# Designing a minibinder against DnaA

Target sequence: MRWINTKTNIIVYGACGVGKTALINAIGYNCCNNGHSVRYFRALDFFDLLVEMPIPARQKFKENLKKTNVLILDDFALKPMEEDHRLELFSVIDDRQRLGSTIISTQLNRNGLEYSMGQDTKGEAICDRLFNPCIEVELKGPSRRQEMSNVI

Starting binder sequence: QLPDYSVEVFYDDGKTRYRLTLDPESPNLIERLKKLRELFSDDPELSAVLSEILKAYEYLERKRRR

Computed backbone of the complex, before any changes:
Amino acid sequence: MRWINTKTNIIVYGACGVGKTALINAIGYNCCNNGHSVRYFRALDFFDLLVEMPIPARQKFKENLKKTNVLILDDFALKPMEEDHRLELFSVIDDRQRLGSTIISTQLNRNGLEYSMGQDTKGEAICDRLFNPCIEVELKGPSRRQEMSNVI
Amino acid sequence: QLPDYSVEVFYDDGKTRYRLTLDPESPNLIERLKKLRELFSDDPELSAVLSEILKAYEYLERKRRR
């Protein structure tokens, strides 16, 4: 599990229904079987939960996330992120860049994902932490049409 | 025609990033992943993630064979 030891993130791209959730959950299952802690959330539910928590509960929840070896956020950036969600994303990613690895899945490509983080200094800071270090995995569908830009 | 199985390497500000392109419905997926891992055995970061992905698809294949 070298990528967990180096705190490397994994970003899975692909169209809806291509198998992103199956892959990231299988990775999570294998991590659990090797003694690593894993937490799975649908990304929207995760950030909605965080912004709605009272401050004491939110702090406790974030402390538990620091102890989690692998955090999985599925269906990330289904819509442009609200400012409160961006604040919580930065806090979580910043805390974890030396403590654990984060797996996200998204229907966006790399440029779309970056755009969803915001075009300001905060968005740049989020991207820097999410993509460094990371390994990106793009999933193709079984009936893909050939094209210059990986269109499904 | 076989899907594009590729590894792209990016160098950003002295940092290396990788992008793997995979077809999850390919009948040769597991065999191809094993070959990619062997090909990149001198790259411990990429090899480790390829091993993780390989284990994941082996698990998913076992679930299907019920």

The target comes from DnaA, the chromosomal replication initiator protein of Anaerobiospirillum thomasii, and the binder has 66 residues. All structures and outcomes here are computational predictions, with no experimental measurements behind them.

The site has two parts. The binder's second strand makes backbone hydrogen bonds with target Glu136, Glu138 and Lys140. Alongside it, the binder's second helix crosses a largely nonpolar surface, running from target Trp3 and Thr6 past Ile135 and Val137 to Ala22 and Ala26.

Each candidate makes substitutions in the working design, meaning the best binder so far.

## The helix face and the paired strand

Q: Which way does predicted affinity move with methionine in place of Pro24 and tyrosine in place of Ala56?

A: Sharply downward, so the starting design stays. Binder Pro24 sits in a loop against target Leu139 and Lys140, while the helix's Ala56 nestles against target Ala26 and Ile27. The candidate cannot be placed reliably on the target. Tyrosine may be too bulky to fit between the helices, though either substitution could be responsible.

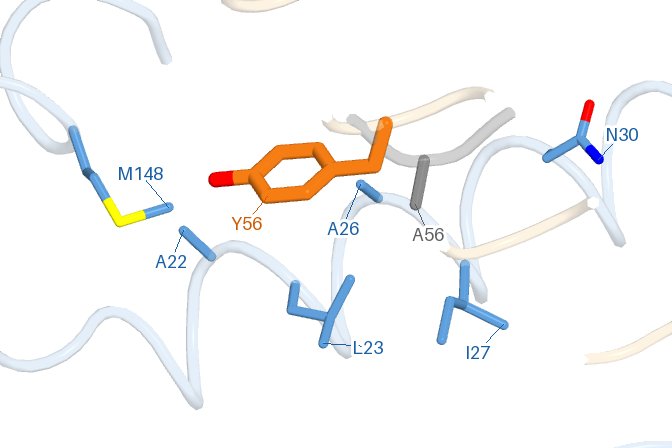
Tyrosine (orange) in place of binder Ala56 (gray), with target residues in blue, including Ala26, Ile27 and Asn30. These views use one predicted model apiece and draw its polar contacts as dashes; the text counts only contacts that most of the models share.

Q: Consider histidine in place of Asp4 and methionine in place of Lys15. Do they raise, lower or preserve binding?

A: They roughly preserve predicted binding and are not kept. Binder loop position 4 has no lasting target contact with either residue, and strand position 15 only grazes target Asn132. Elsewhere, binder Arg17 gains hydrogen bonds to target Phe131 and Asn132, without evident benefit.

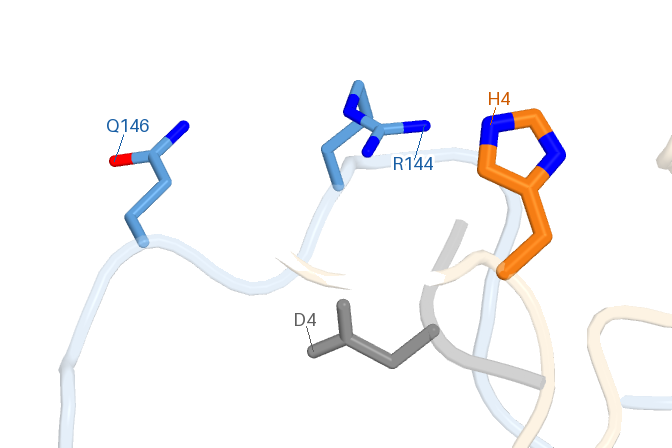
Histidine in place of binder Asp4, with target Arg144 and Gln146.

Q: Which label suits lysine in place of Arg17 with isoleucine in place of Leu22: beneficial, detrimental or neutral?

A: Neutral in the prediction, so neither is adopted. On the binder strand, Arg17 forms a salt bridge with target Glu136 but lies near the like-charged target Arg110. Lysine trades both for a hydrogen bond to target Asn132. Isoleucine retains leucine's backbone pairing and its packing against target Val137 and Leu139.

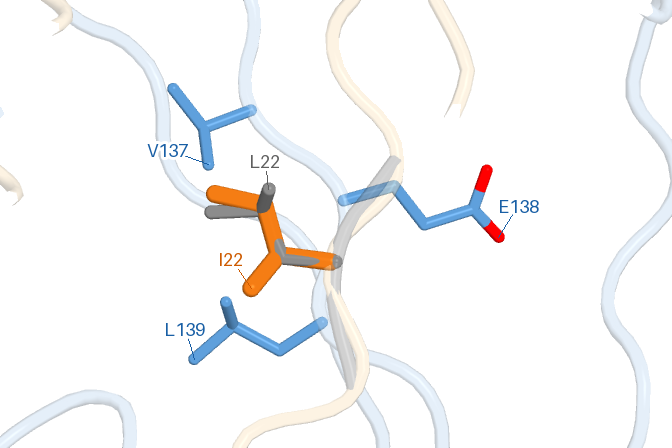
Isoleucine in place of binder Leu22, with target Val137, Glu138 and Leu139.

Q: Do isoleucine in place of Leu22 and leucine in place of Tyr59 tighten or loosen the modelled complex?

A: Neither; modelled binding is about the same, and the working design stands. This time binder Ile22 loses its packing against target Val137 and Leu139 but holds its backbone hydrogen bonds. On the helix, Leu59 rests on target Ala26 and Tyr29 as tyrosine does, suggesting that this contact needs no aromatic ring.

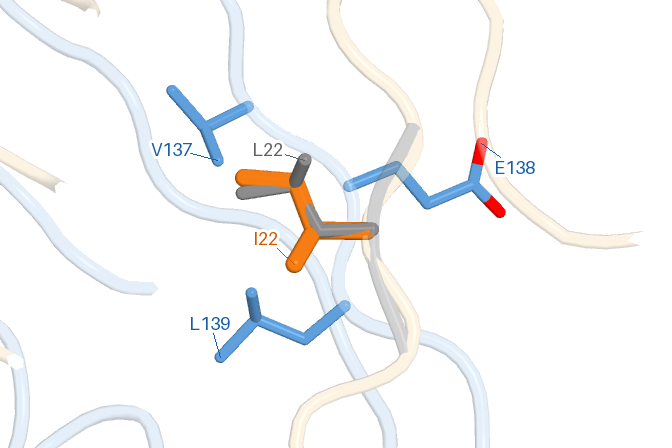
Isoleucine in place of binder Leu22, beside target Val137, Glu138 and Leu139.

Q: Is a candidate with glycine in place of Ile53 and threonine in place of Leu60 better than the working design, worse or the same?

A: Far worse in predicted binding, and it is dropped. In the binder helix, Ile53 covers target Val137 and Leu60 covers target Ala22 and Ala26. With both replaced, no dependable binding arrangement emerges. Lost nonpolar surface and a less stable helix are plausible causes, but the two substitutions cannot be separated.

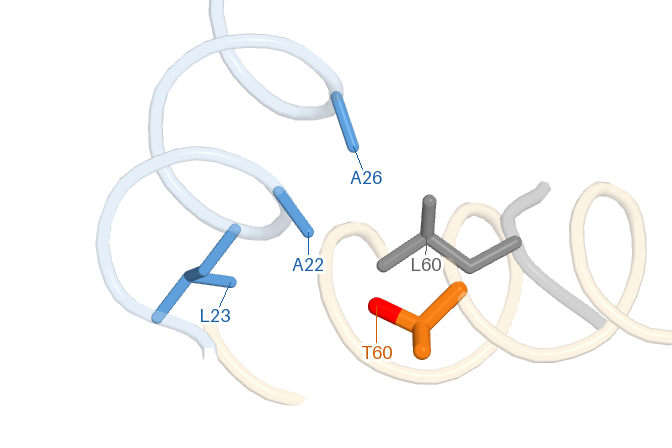
Threonine in place of binder Leu60, overlaid on the working design's pose, with target Ala22, Leu23 and Ala26.

Q: Does the binder bind better with tyrosine in place of Pro24 and threonine in place of Ile53?

A: No, it is predicted to bind much worse, and neither is kept. The original residues touch target Leu139, Lys140 and Val137, but the candidate's position is too uncertain to assign new contacts. Threonine may bring a hydroxyl into a greasy patch, while removing proline may relax the loop.

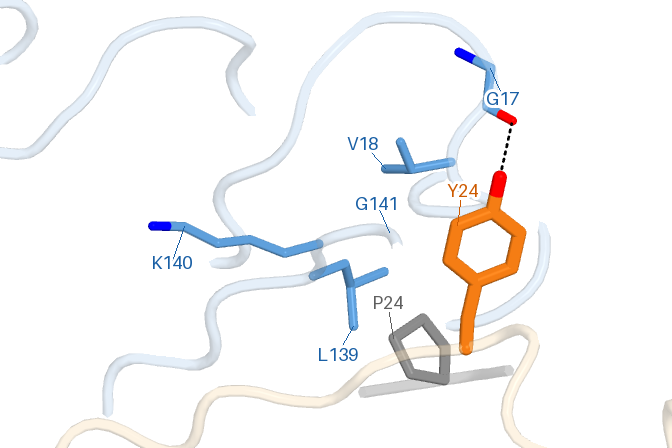
Tyrosine in place of binder Pro24, with target Val18, Leu139 and Lys140.

## Along the flanks of the helix and strand

Q: In which direction do methionine in place of Leu46 and tyrosine in place of Lys55 shift affinity?

A: Downward; predicted affinity drops, and the working design stays. On the binder helix, Met46 packs against target Ile135, which leucine only brushes. However, Tyr55 loses the backbone hydrogen bond that lysine makes to target Asn30, and binder Glu52 loses its hydrogen bond to target Trp3. Those losses may outweigh the added packing.

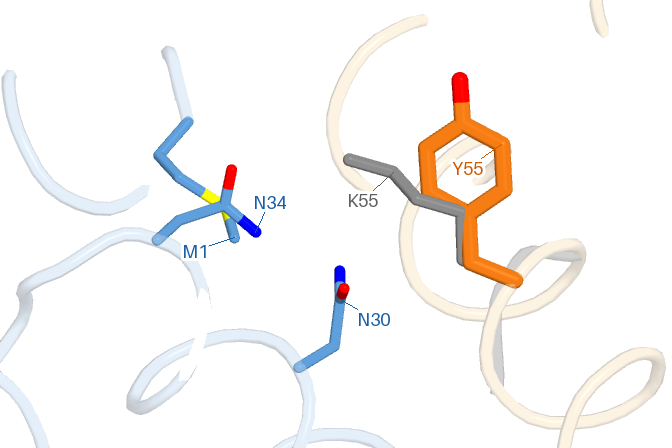
Tyrosine in place of binder Lys55, with target Met1, Asn30 and Asn34.

Q: Consider tyrosine in place of both Arg19 and Lys55. Is binding raised, lowered or preserved?

A: Roughly preserved in the model, so neither carries forward. On the binder strand, Tyr19 gives up arginine's salt bridge to target Glu136, but lies against target Tyr13, Glu136 and Glu138 and hydrogen bonds to the last. Binder Tyr55 again only skims target Asn30, which now bonds to binder Glu52. Gains and losses may cancel.

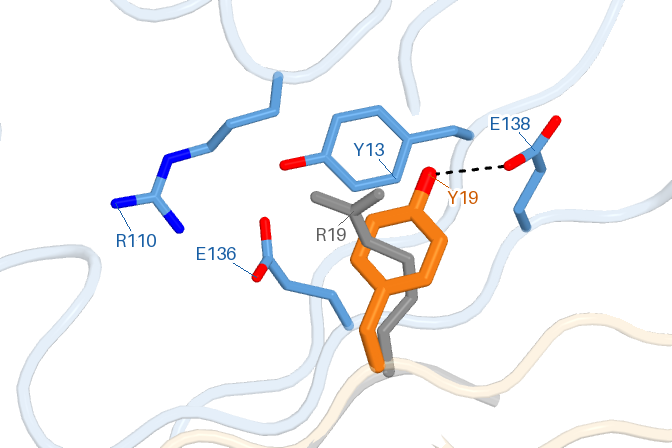
Tyrosine in place of binder Arg19, with target Tyr13, Arg110, Glu136 and Glu138.

Q: Is isoleucine in place of Thr21, together with serine in place of Ala48, beneficial, detrimental or neutral?

A: Beneficial for predicted binding, and both enter the working design. On the strand, Ile21 leans on target Lys140 as threonine does. On the helix, Ser48 keeps alanine's contact with target Arg2 and adds a hydrogen bond to the backbone of target Trp3. Binder Arg17 also bonds to target Asn132. Serine's small hydroxyl is an appealing explanation, but neither substitution is tested alone.

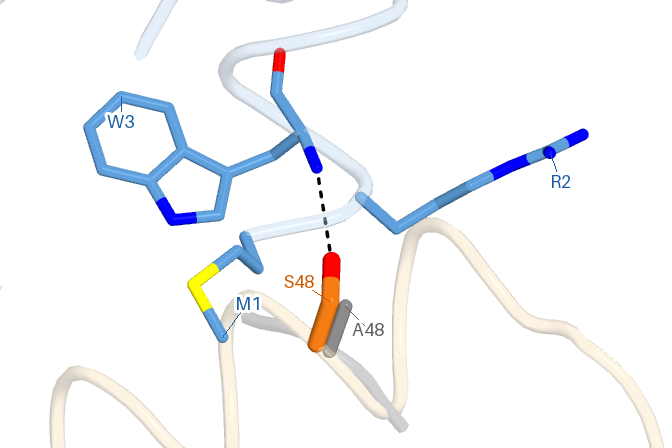
Serine in place of binder Ala48, with target Met1, Arg2 and Trp3.

## The strand's end, its loop and the neighboring helix

Q: In the model, do proline in place of Glu25 and phenylalanine in place of Leu46 tighten or loosen the complex?

A: They loosen the modelled complex and are set aside. Binder loop position 25 has no steady contact either way, and Phe46 meets target Ile135, as leucine now does. Elsewhere, binder Leu20 loses its packing with target Val137, binder Pro24 leaves target Leu139, and binder Arg19 switches its salt bridge from target Glu136 to Glu138. A bulkier ring or a stiffer loop may be nudging the strand.

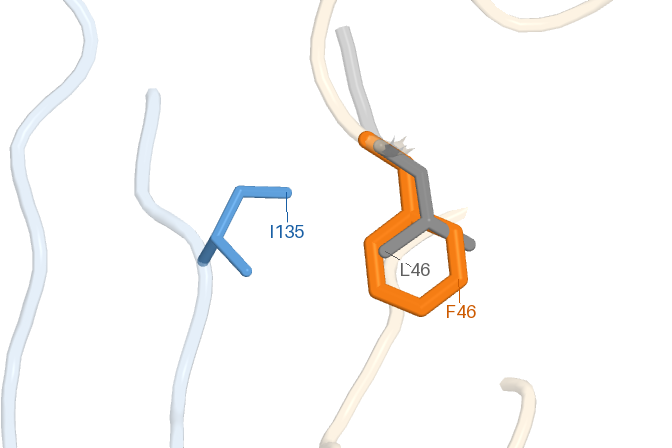
Phenylalanine in place of binder Leu46, with target Ile135.

Q: With methionine in place of Leu22 and isoleucine in place of Ala56, is binding better, worse or the same?

A: Far worse by prediction, so the working design holds. Binder Leu22 normally rests on target Val137 and Leu139, and binder Ala56 on target Ala26 and Ile27, but this candidate finds no convincing placement. Both larger residues tried at position 56 accompany steep losses, which suggests tight space, though each comes with another substitution.

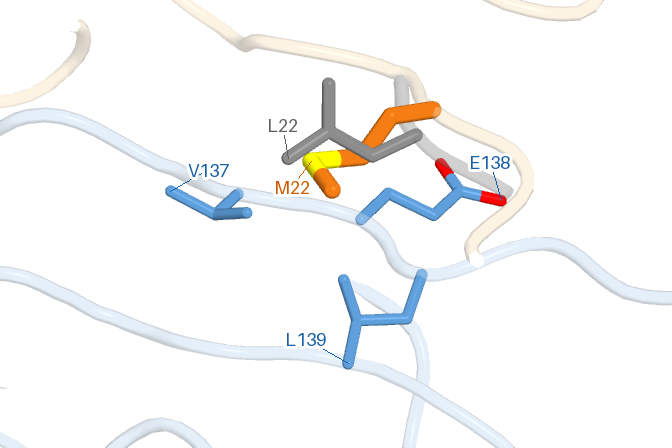
Methionine in place of binder Leu22, with target Val137, Glu138 and Leu139.

Q: Does binding improve with tryptophan in place of Pro24 and glutamine in place of Glu45?

A: No, predicted binding is much worse, and both are discarded. Binder Trp24 keeps contact with target Leu139, reaches target Leu23 and adds a backbone bond to target Lys140. Meanwhile, the binder helix loses contacts with target Leu23, Ile27 and Asn30, as though the large ring were displacing it. Binder Gln45 still touches target Thr6 but lacks glutamate's hydrogen bonds to target Thr6 and Thr8; its share of the effect is unknown.

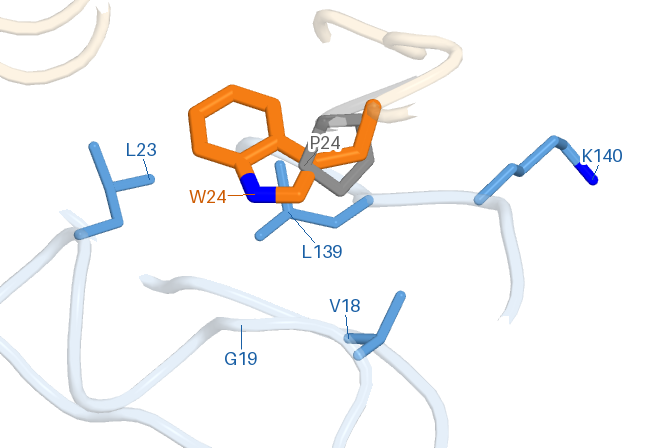
Tryptophan in place of binder Pro24, with target Val18, Leu23, Leu139 and Lys140.

## The helix ends and the strand's start

Q: Which way does affinity shift with lysine in place of Arg17 and isoleucine in place of Glu45?

A: Upward; predicted affinity rises, and both join the working design. Binder Lys17 keeps the hydrogen bond to target Asn132 and adds one to the backbone of target Phe131. Early in the helix, Ile45 trades glutamate's hydrogen bonds for broader packing across target Trp3, Thr6 and Thr8. A nonpolar side chain plausibly suits that tryptophan. Lys17 appears in an earlier neutral candidate, which hints at Ile45, but the different background leaves the credit unsettled.

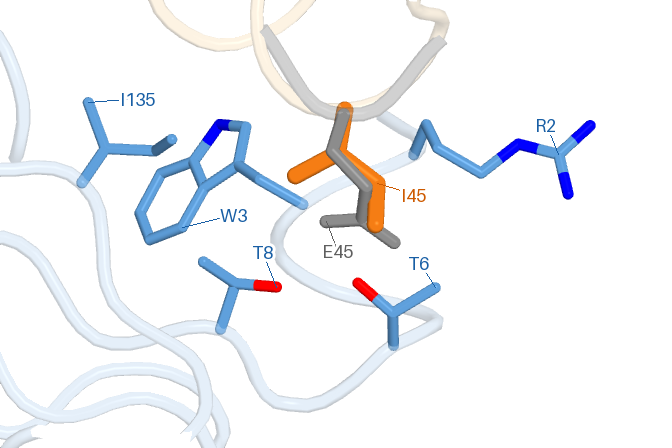
Isoleucine in place of binder Glu45, with target Trp3, Thr6 and Thr8.

Q: Consider lysine in place of Asp42 and leucine in place of Tyr59. Do they raise, lower or preserve binding?

A: They leave computed binding about level and are not adopted. Binder loop position 42 has no persistent target contact with either charge. Binder Leu59 again takes over tyrosine's packing against target Ala26 and Tyr29.

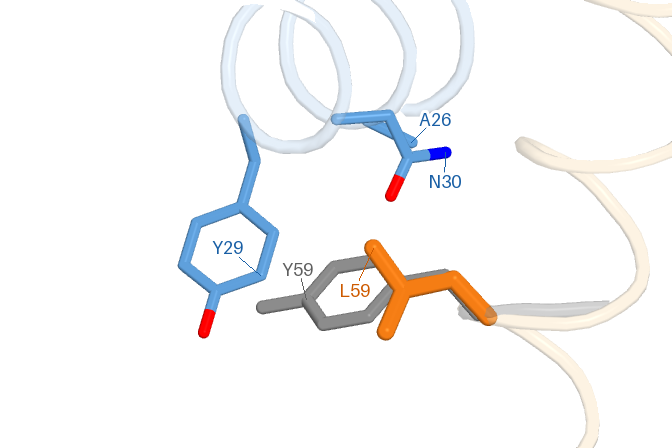
Leucine in place of binder Tyr59, with target Ala26, Tyr29 and Asn30.

Q: How would you label glutamate in place of Pro44 with leucine in place of Tyr59: beneficial, detrimental or neutral?

A: Neutral for predicted binding, leaving the working design unchanged. Binder Glu44 keeps proline's contact with target Arg2 and adds a salt bridge to it, while Leu59 packs as before. The contacts do not explain the lack of gain, though water often weakens salt bridges at an interface's edge.

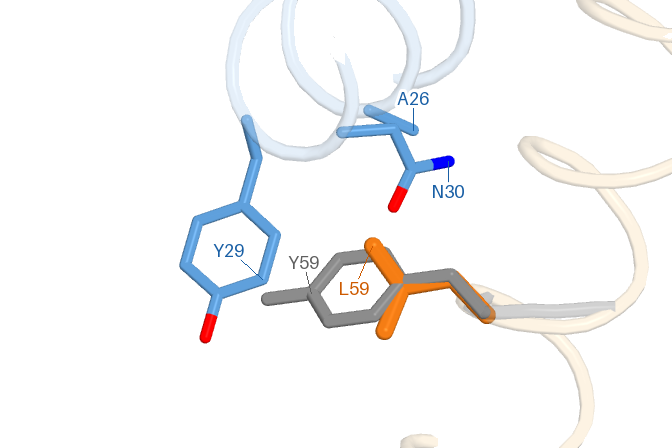
Leucine in place of binder Tyr59, beside target Ala26, Tyr29 and Asn30.

Q: Do alanine in place of Pro3 and arginine in place of Lys15 tighten or loosen the complex?

A: Neither; modelled binding is essentially unchanged, and they are not kept. Binder loop position 3 makes no steady contact before or after. On the strand, Arg15 just reaches target Asn132, where lysine has no regular partner, probably too faint a touch to matter.

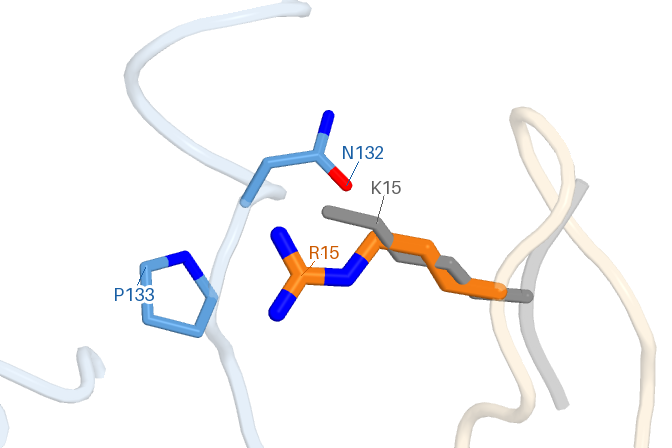
Arginine in place of binder Lys15, with target Asn132 and Pro133.

## The whole interface

The best design carries lysine in place of Arg17, isoleucine in place of Thr21 and of Glu45, and serine in place of Ala48. It is predicted to bind better than the start, with a confidently modelled interface.

Its sequence: QLPDYSVEVFYDDGKTKYRLILDPESPNLIERLKKLRELFSDDPILSSVLSEILKAYEYLERKRRR

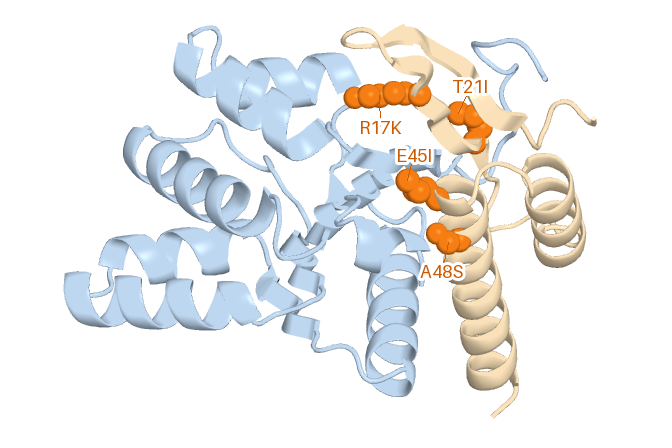
The final complex, with the target pale blue, the binder pale orange and side chains that differ from the start as orange spheres.

The predictions favor a binder strand whose Tyr18, Leu20 and Leu22 pair backbones with target Glu136, Glu138 and Lys140, while the leucines cover target Val137 and Leu139. Beside it, they favor a nonpolar helix face: binder Ile45 and Val49 on target Trp3, Leu46 on target Ile135, Ile53 on target Val137, and a small Ala56 with Leu60 around target Ala26. At the margins, binder Ser48 and Lys17 offer hydrogen bonds to the target backbone, and position 59 accepts tyrosine or leucine.

Because substitutions come in pairs, the warnings are inferences. The predictions disfavor enlarging binder Ala56, making Ile53 or Leu60 small or polar, and putting bulkier residues at Pro24 or Leu46. They show little reward for changing positions that scarcely reach the target, and favor added contacts that leave the strand pairing and close helix packing intact.